Self-study on a modelled antibody interface: a LytTR-type domain from Paenibacillus

The target is an HTH LytTR-type domain-containing protein from Paenibacillus; the sequence shown may be one domain of it. LytTR domains are typically DNA-binding modules of bacterial regulators. The binder is an antibody Fv, made of a VH and a VL chain. Every structure and every binding outcome below was computed by a structure prediction model, not measured at the bench, so whether any design really binds is unknown. Residues are numbered sequentially along each chain.

Target sequence: MQVQVFEISNDTPAMIHEDDILYVTINIVEGYRVKTKEGKYFNFPTAKFFMGHIPFVQVDRNLLVNKTNVVSIEGATMKLTNGEELKGSHSRQVQINELLSI

Starting design: VH: QVQLVESGPGRVKPSQTLSLTCTVSGDSISEDFEELNWIRQPAGKELEWIGRIFSDGFIDYNPSLKSRVTISVDRSKNEFSLTLNSVTAADTAVYFCGRLQILLAVAYWGQGTLVTVSS VL: AIQMTQSPSTLSASVGDRVTITCRASQDVRDYVAWYQQKPGKAPKLLIYDANILLSGVPTRFSGSGSGTEFTLTISSLQPDDFASYYCQQDDSAPTFGRGTKVEIK

Predicted structure:
């Protein structure tokens, strides 16, 4: 599924495939940000699109991961397809360890 | 103007169930990166966190209360609730409900409601 | 459970003073520390979350810093309204509060 995102530098619209999204973050300064497999960040207007939308799973109060891009898990730490490590909250450790189940 | 108001019985007998409702007015309970919390404070003592429910439905409980506590949300009534089973005198406290919205950098707390556990 | 060791337990200060309150977590909690203010008989008020993010409507004399295991709340110039108890809270796991710091008039 193609998703419209926006370049951070100039708000230029871009289309990316949801499979290329590693994770979605939120904070008050940057708003909603989408991180791609190519290592690039984009702006996005809301996390509501991703909430409850497979394959995105909330793993921290401010973080959704694309579970198709999780390779391995140790504790609450997820290793992603691009080699990056992502920490979820400790309280969600059981949920996080279930991301790789069939 | 967003407000949270706790409601429920002021007195509960030992071994019975404490039930409280937090009514949210002035805004809807969000589906977007929000936490709905219950905390309590016995007279003269520290704050104690009871549990929270996130927008994705994940529920996190204080391990010391986990076997007795349930938190739920009724979005149609714009309410969220606390149930604490098998209460004792140690559960006497002021109970507060709270709502944290991280993107907006705001938190709302109710004024608190005293629940006394006594015969 | 993660323990939050808060110091000092009581702090005497005058209006205009710079006030510093510290919290130490028993393990790495990243930057997931919040600071609350509470006056007697009142609900707690969230001042700071994620160690250094000031909530809307909180005066800019309040600031937070730290990461990992060491965290600090600073009031740059104490005002009469700031005499209260202050609590740190971690929420990297099941939230736990420090025991509080009571800021009193000197």
């Amino acid at each position: 599924m193609q998703v419209q995102v926006f370049e951070i530098s100039n708000d230029t619209p871009a289309m990316i495939h949801e499979d290329d999204i590693l994770y979605v973050t939120i904070n008050i300064v940057e708003g909603y940000r989408v991180k791609t497999k190519e290592g690039k960040y984009f702006n996005f207007p809301t996390a509501k699109f991703f909430m409850g939308h497979i394959p995105f799973v909330q793993v921290d109060r401010n973080l959704l991961v694309n579970k198709t891009n999780v390779v391995s898990i140790e504790g609450a730490t997820m290793k992603l397809t691009n080699g990056e490590e992502l920490k979820g909250s400790h309280s969600r450790q059981v949920q996080i360890n279930e991301l790789l189940s069939i | 103007q967003v407000q949270l108001v706790e409601s429920g019985p002021g007195r509960v007998k030992p071994s019975q169930t404490l039930s409280l409702t937090c009514t949210v007015s002035g805004d809807s309970i969000s589906e977007d990166f929000e936490e709905l919390n219950w905390i309590r404070q016995p007279a003269g003592k520290e704050l104690e966190w009871i549990g929270r429910i996130f927008s994705d439905g994940f529920i996190d409980y204080n391990p010391s209360l986990k076997s007795r506590v349930t938190i739920s949300v009724d979005r149609s009534k714009n309410e969220f609730s606390l149930t604490l089973n098998s209460v004792t005198a140690a559960d006497t406290a002021v109970y507060f409900c709270g709502r944290l919205q991280i993107l907006l950098a705001v938190a709302y707390w109710g004024q608190g409601t005293l629940v006394t556990v006594s015969s | 459970a993660i323990q939050m060791t808060q110091s000092p337990s009581t702090l005497s200060a005058s209006v205009g003073d710079r006030v510093t309150i510290t919290c130490r977590a028993s393990q790495d909690v990243r930057d997931y520390v919040a600071w609350y203010q509470q006056k007697p008989g009142k609900a707690p008020k969230l001042l700071i979350y994620d160690a250094n993010i000031l909530l809307s409507g909180v005066p800019t004399r309040f600031s937070g810093s730290g990461s990992g295991t060491e965290f600090t709340l600073t009031i740059s110039s104490l005002q009469p309204d700031d005499f209260a108890s202050y609590y740190c809270q971690q929420d990297d796991s099941a939230p736990t509060f420090g025991r509080g710091t009571k800021v009193e008039i000197k």

In the starting model, VH F33 (CDR-H1) sits in a largely greasy patch of the target, touching I26, A47 and L64 along with Q58, R61 and N62. Beside it, VH D32 hydrogen-bonds to target Y32. In CDR-H2, VH D56 forms a salt bridge with target R92, and VH F58 lies against target S91 and R92. In CDR-H3, VH I102 contacts target N62, L103 contacts I26 and Y32, and A105 contacts I28. On the light chain, VL R30 pairs with target D60, VL D50 and D91 both pair with target R61, and VL D92 bonds backbone to backbone with target H90.

Each trial asks how a mutation, or several together, compares with the reference, meaning the best design so far. The starting design is the first reference.

Trial 1: What happens with VH L104Y + VL D91S + VL A94P, which change one CDR-H3 residue and two CDR-L3 residues?
Result: The trio comes out ahead in the prediction and becomes the reference. VL D91 gives up its salt bridge with target R61, and S91 hydrogen-bonds to that arginine instead. VH Y104 gains a slight touch on target I28, where L104 had no steady contact, and VL P94 grazes target S91 much as A94 did. These contacts don't explain the gain, nor show which mutation earns it. The acid at 91 may be expendable because VL D50 also pairs with R61.

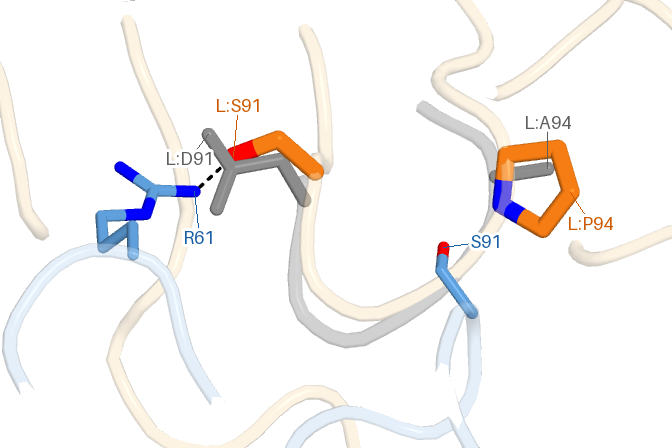
Close-up of VL D91S and VL A94P, old side chains gray, new ones orange, with target residues R61 and S91 in blue. The close-ups each come from a single predicted structure, whose polar contacts are dashed; only those that persist from model to model count as bonds in the text.

Trial 2: What does VH L103G do, taking a CDR-H3 side chain down to a single hydrogen?
Result: Predicted affinity is higher, and L103G joins the reference. L103 had packed against target I26 and Y32; G103 only grazes I26 and I28. Meanwhile, VH D32 gains contact with target A47 and VH F33 with target L63. One inference is that the smaller residue leaves its neighbors more room to settle.

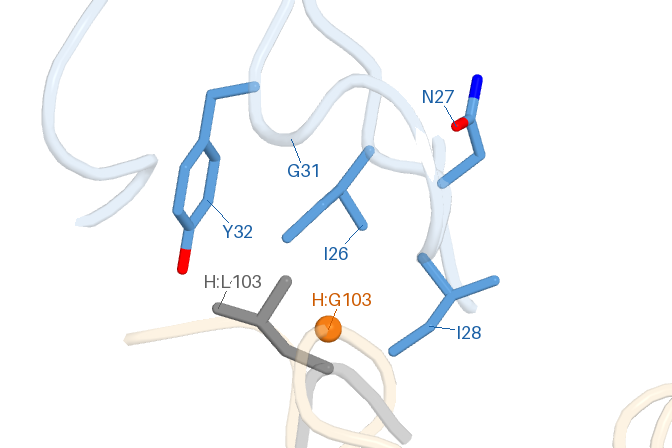
Close-up of VH L103G with target residues I26, N27, I28, G31 and Y32.

Trial 3: How does VL D92T fare, replacing an acid in CDR-L3 with a small, neutral, polar residue?
Result: It is strongly disfavored by the calculation, and the reference stands. In the reference, D92 bonds backbone to backbone with target H90 and S91 and rests against H90. T92 keeps only a faint touch on S91. The VL R30 bond to the backbone of target K87 and the VH E31 salt bridge with target K48 disappear too. Since backbone bonds are lost, the new side chain probably changes how the loop settles.

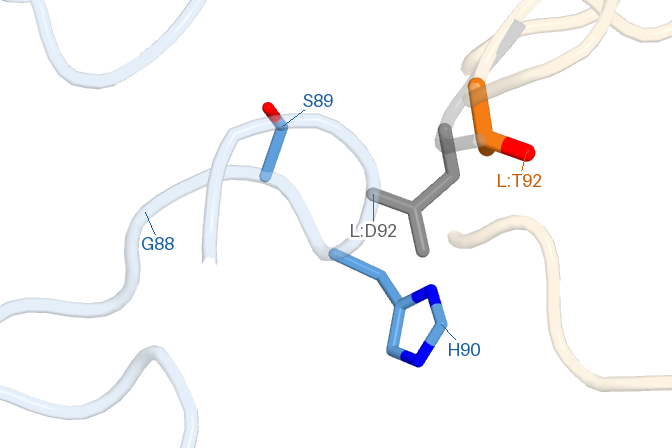
Close-up of VL D92T with target residues G88, S89 and H90.

Trial 4: What does VH F33Y do, adding one hydroxyl to the CDR-H1 aromatic ring?
Result: Predicted affinity is much lower, so F33 stays in the reference. Y33 keeps nearly all of the old contacts, including target I26, A47, M51 and L64, and even hydrogen-bonds to the backbone of target L63. Yet the salt bridge between VH E35 and target R61 is lost. The likely cost is a polar group placed in a mostly greasy pocket.

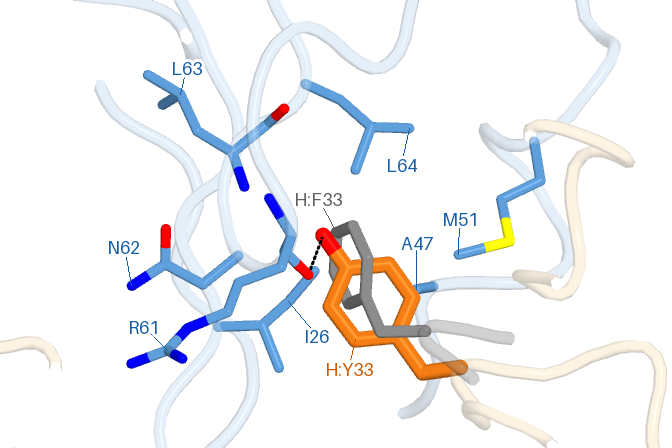
Close-up of VH F33Y with target residues I26, A47, M51, R61, N62, L63 and L64.

Trial 5: What follows from VH F58L + VH G103F + VL I53M, spread over CDR-H2, CDR-H3 and CDR-L2?
Result: The combination falls far behind in the prediction and is not carried forward. L58 keeps target R92 but loses S91. F103 packs against target I26 and N62, while VL M53 trades target I28 for V29. VH D32 loses its hydrogen bond to target Y32, and VH E31 its salt bridge with target K48. A bulky ring at 103 may crowd its surroundings, though the trio can't assign the blame.

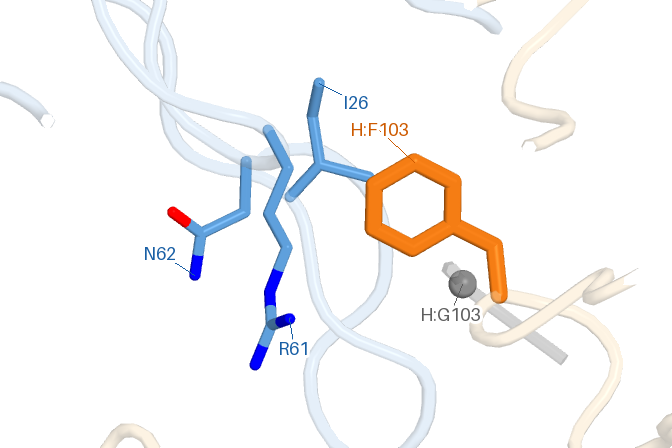
Close-up of VH G103F with target residues I26, R61 and N62.

Trial 6: How does VH I102L + VL R30Q + VL P94N compare with the reference?
Result: The modelled interaction gets much weaker, and the reference is kept. There, VH I102 packs against target R61 and N62, VL R30 pairs with target D60 and bonds to the backbone of K87, and VL P94 touches target S91. The variant gives no reliable placement for any of the three new side chains. Glutamine can't replace arginine's charge opposite D60, which may contribute, but the mutations are not separated.

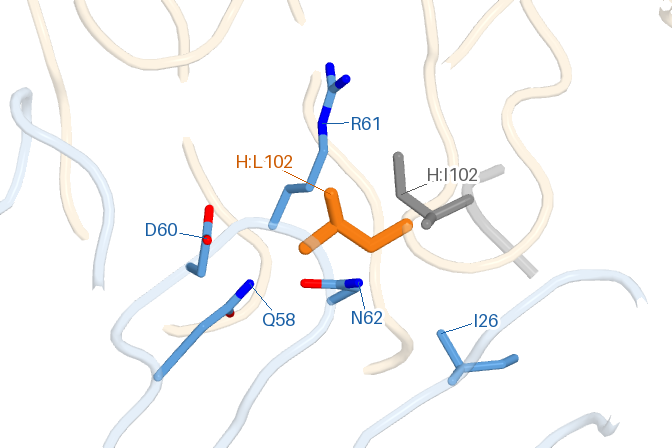
Close-up of VH I102L, the variant laid onto the earlier design's pose, with target residues I26, Q58, D60, R61 and N62.

Trial 7: What does VH D32M do, exchanging a CDR-H1 acid for a flexible, greasy side chain?
Result: It comes out behind in the prediction, by a plain margin, and D32 remains. D32 hydrogen-bonds to target Y32 and T46 and packs against Y32 and A47. M32 shifts to target K48 and makes neither hydrogen bond. Methionine's side chain is poorly suited to replacing them, which probably explains the drop.

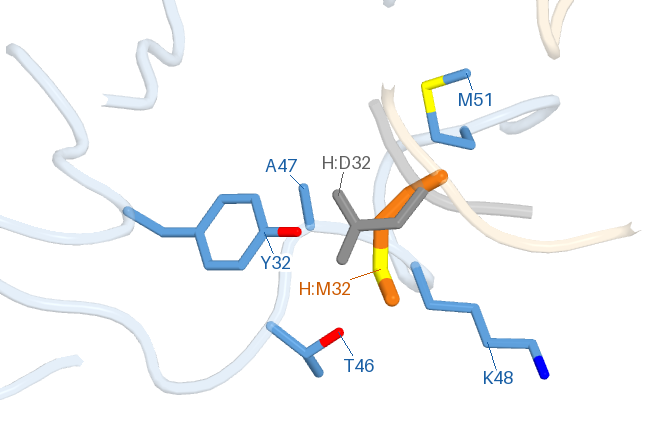
Close-up of VH D32M with target residues Y32, T46, A47, K48 and M51.

Trial 8: What does VH E35L do, removing a negative charge from CDR-H1?
Result: Predicted affinity is far lower, and E35 is retained. E35 forms a salt bridge with target R61, whereas L35 has no steady target contact. New contacts elsewhere, including a VH R52 hydrogen bond to target S91, don't make up for this in the ranking. The simplest inference is that R61 loses a needed opposite charge.

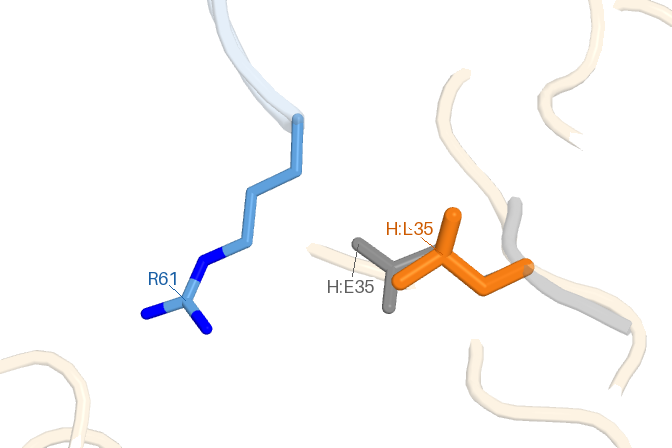
Close-up of VH E35L with target residue R61.

Trial 9: How does VH F33L + VH F58N + VL D50G compare, with changes in CDR-H1, CDR-H2 and CDR-L2?
Result: This set is heavily disfavored by the calculation, and the reference holds. It alters the F33 pocket residue, the F58 contact with target S91 and R92, and the D50 salt bridge with target R61. None of the replacements settles into a trustworthy position. Lost ring bulk and lost charge could both matter, but their shares are unknown.

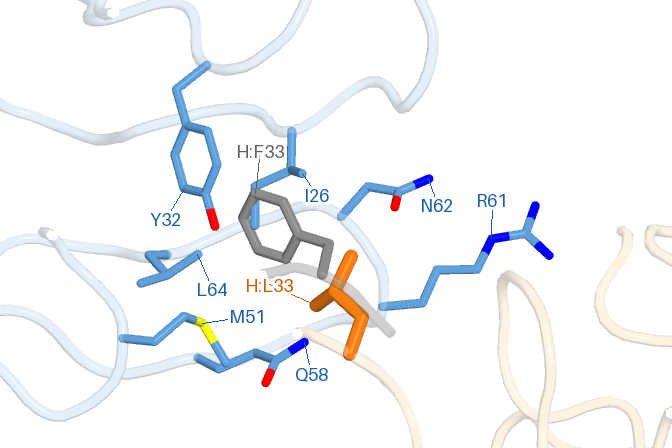
Close-up of VH F33L with target residues I26, Y32, M51, Q58, R61, N62 and L64.

Trial 10: What does VL P94I do at the CDR-L3 edge?
Result: Predicted affinity is essentially unchanged, so the reference stays as it was. P94 packs against target S91, while I94 only brushes it. VL D92 loses its backbone bond with S91, but VH Y104 gains a hydrogen bond to target Y32. These small losses and gains may offset one another.

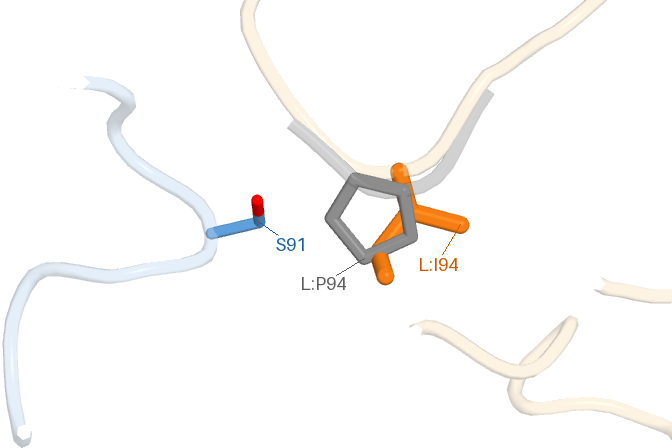
Close-up of VL P94I with target residue S91.

Trial 11: What happens with VH D56I + VH F58Q + VL R30E?
Result: The modelled interaction becomes far weaker, and none of the three is kept. In the reference, D56 pairs with target R92, F58 packs against S91 and R92, and VL R30 pairs with D60. The new side chains have no dependable placement. R30E would set an acid near the acidic D60, a likely penalty, although the other two changes confound it.

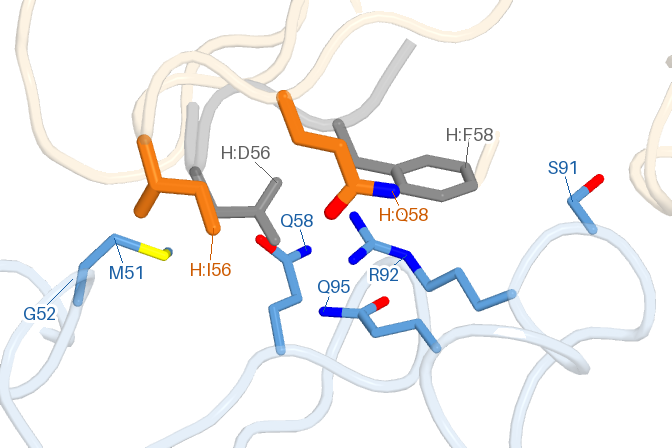
Close-up of VH D56I and VH F58Q, the variant laid onto the earlier design's pose, with target residues M51, G52, Q58, S91, R92 and Q95.

Trial 12: How does VL R30N + VL Y49K + VL D92E fare, changing two CDR residues and one framework residue?
Result: It ranks far behind in the prediction, leaving the reference in place. N30 loses the salt bridge with target D60 and only skims K87. K49 moves its slight contact from target R61 to I28. E92 still bonds with H90 and S91, so the missing charge pair at 30 is a plausible factor, though not an isolated one.

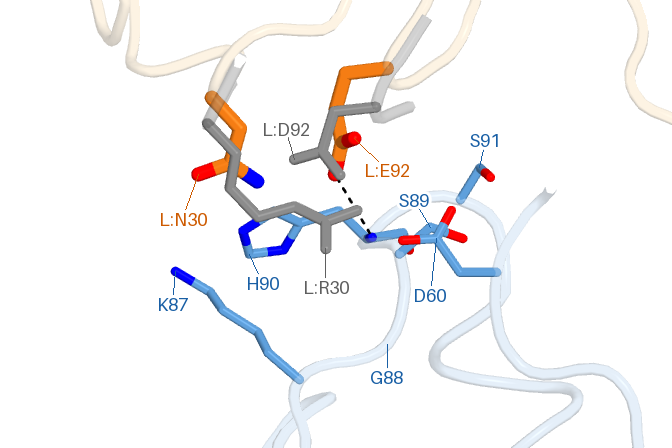
Close-up of VL D92E and VL R30N with target residues D60, K87, G88, S89, H90 and S91.

Trial 13: What does VH D32V + VH I102P + VL D28E do?
Result: Predicted affinity is plainly lower, and the reference is unchanged. V32 packs against target A47, K48 and M51 but drops the hydrogen bonds to Y32 and T46. P102 has only weak contact with target I28, R61 and N62, and VL E28 loses a slight touch on K87. Valine's side chain can't make the lost hydrogen bonds, which may explain part of the fall.

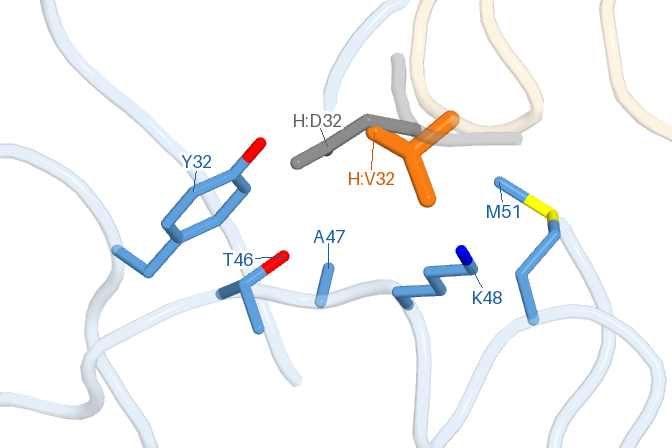
Close-up of VH D32V with target residues Y32, T46, A47, K48 and M51.

Trial 14: What follows from VH F33M + VH S55I + VL D50Q?
Result: The trio is strongly disfavored by the calculation and is set aside. M33 still reaches target I26, A47, M51, Q58 and L64 but loses Y32, R61, N62 and L63. I55 packs more firmly against M51, while Q50 only grazes R61 and N62. Glutamine's lack of charge ends the salt bridge with R61, one possible cause among several.

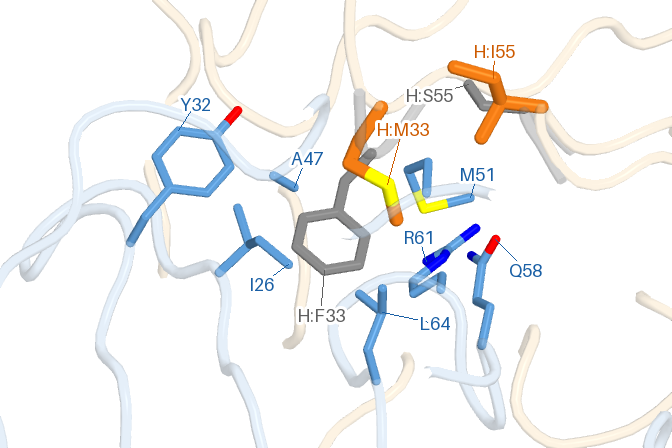
Close-up of VH F33M and VH S55I with target residues I26, Y32, A47, M51, Q58, R61 and L64.

Trial 15: What does VH F33H do, putting a smaller, more polar ring in CDR-H1?
Result: Predicted affinity is much lower, and F33 is kept. H33 packs against only target I26 and R61, with a hydrogen bond to the R61 backbone. VH E31 also loses its salt bridge with target K48. The polar ring probably suits this greasy pocket poorly.

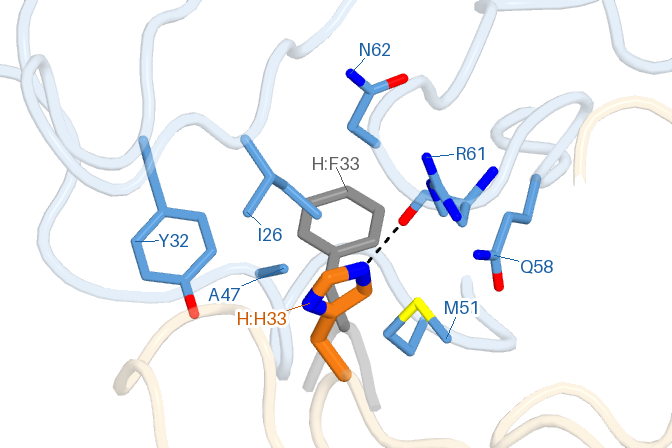
Close-up of VH F33H with target residues I26, Y32, A47, M51, Q58, R61 and N62.

The best design overall is the reference set in trial 2: the starting design plus VH L103G + VH L104Y + VL D91S + VL A94P. Its predicted affinity is far higher than the starting design's.

Final design: VH: QVQLVESGPGRVKPSQTLSLTCTVSGDSISEDFEELNWIRQPAGKELEWIGRIFSDGFIDYNPSLKSRVTISVDRSKNEFSLTLNSVTAADTAVYFCGRLQIGYAVAYWGQGTLVTVSS VL: AIQMTQSPSTLSASVGDRVTITCRASQDVRDYVAWYQQKPGKAPKLLIYDANILLSGVPTRFSGSGSGTEFTLTISSLQPDDFASYYCQQSDSPPTFGRGTKVEIK

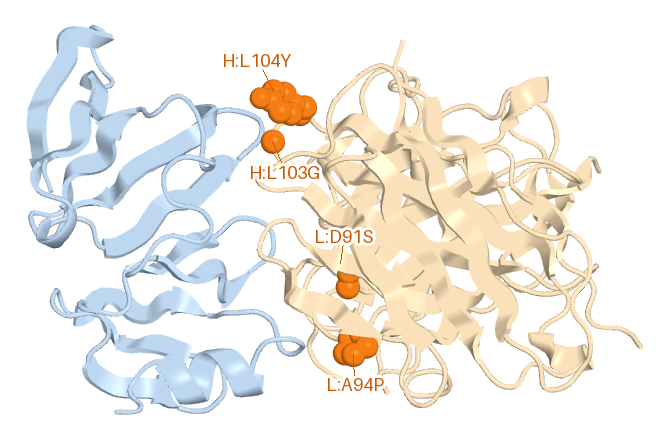
The whole final complex, target pale blue and binder pale orange, with the side chains that differ from the start as orange spheres.

What does this target want from a binder? The predictions favor phenylalanine at VH 33, filling the pocket around target I26, A47, M51 and L64. Tyrosine and histidine each fail there alone, and leucine and methionine fail in combinations. They favor acids facing target R61: VH E35 is supported by a single mutation, VL D50 only by combinations, and VL 91 can be serine in the winning set. VH D32 should keep its hydrogen bonds to target Y32 and T46, since greasy replacements rank lower. VL D92 matters for the contacts with H90 and S91; threonine fails alone, and glutamate fails in company. A positive charge at VL 30, opposite D60, an acid at VH 56, opposite R92, and an aromatic at VH 58 look worth keeping, but only combined changes test them. Glycine at VH 103 is favored over leucine, and VL 94 tolerates proline or isoleucine. Best avoided are polar groups in the F33 pocket, loss of charge facing R61 and, more tentatively, bulk at VH 103.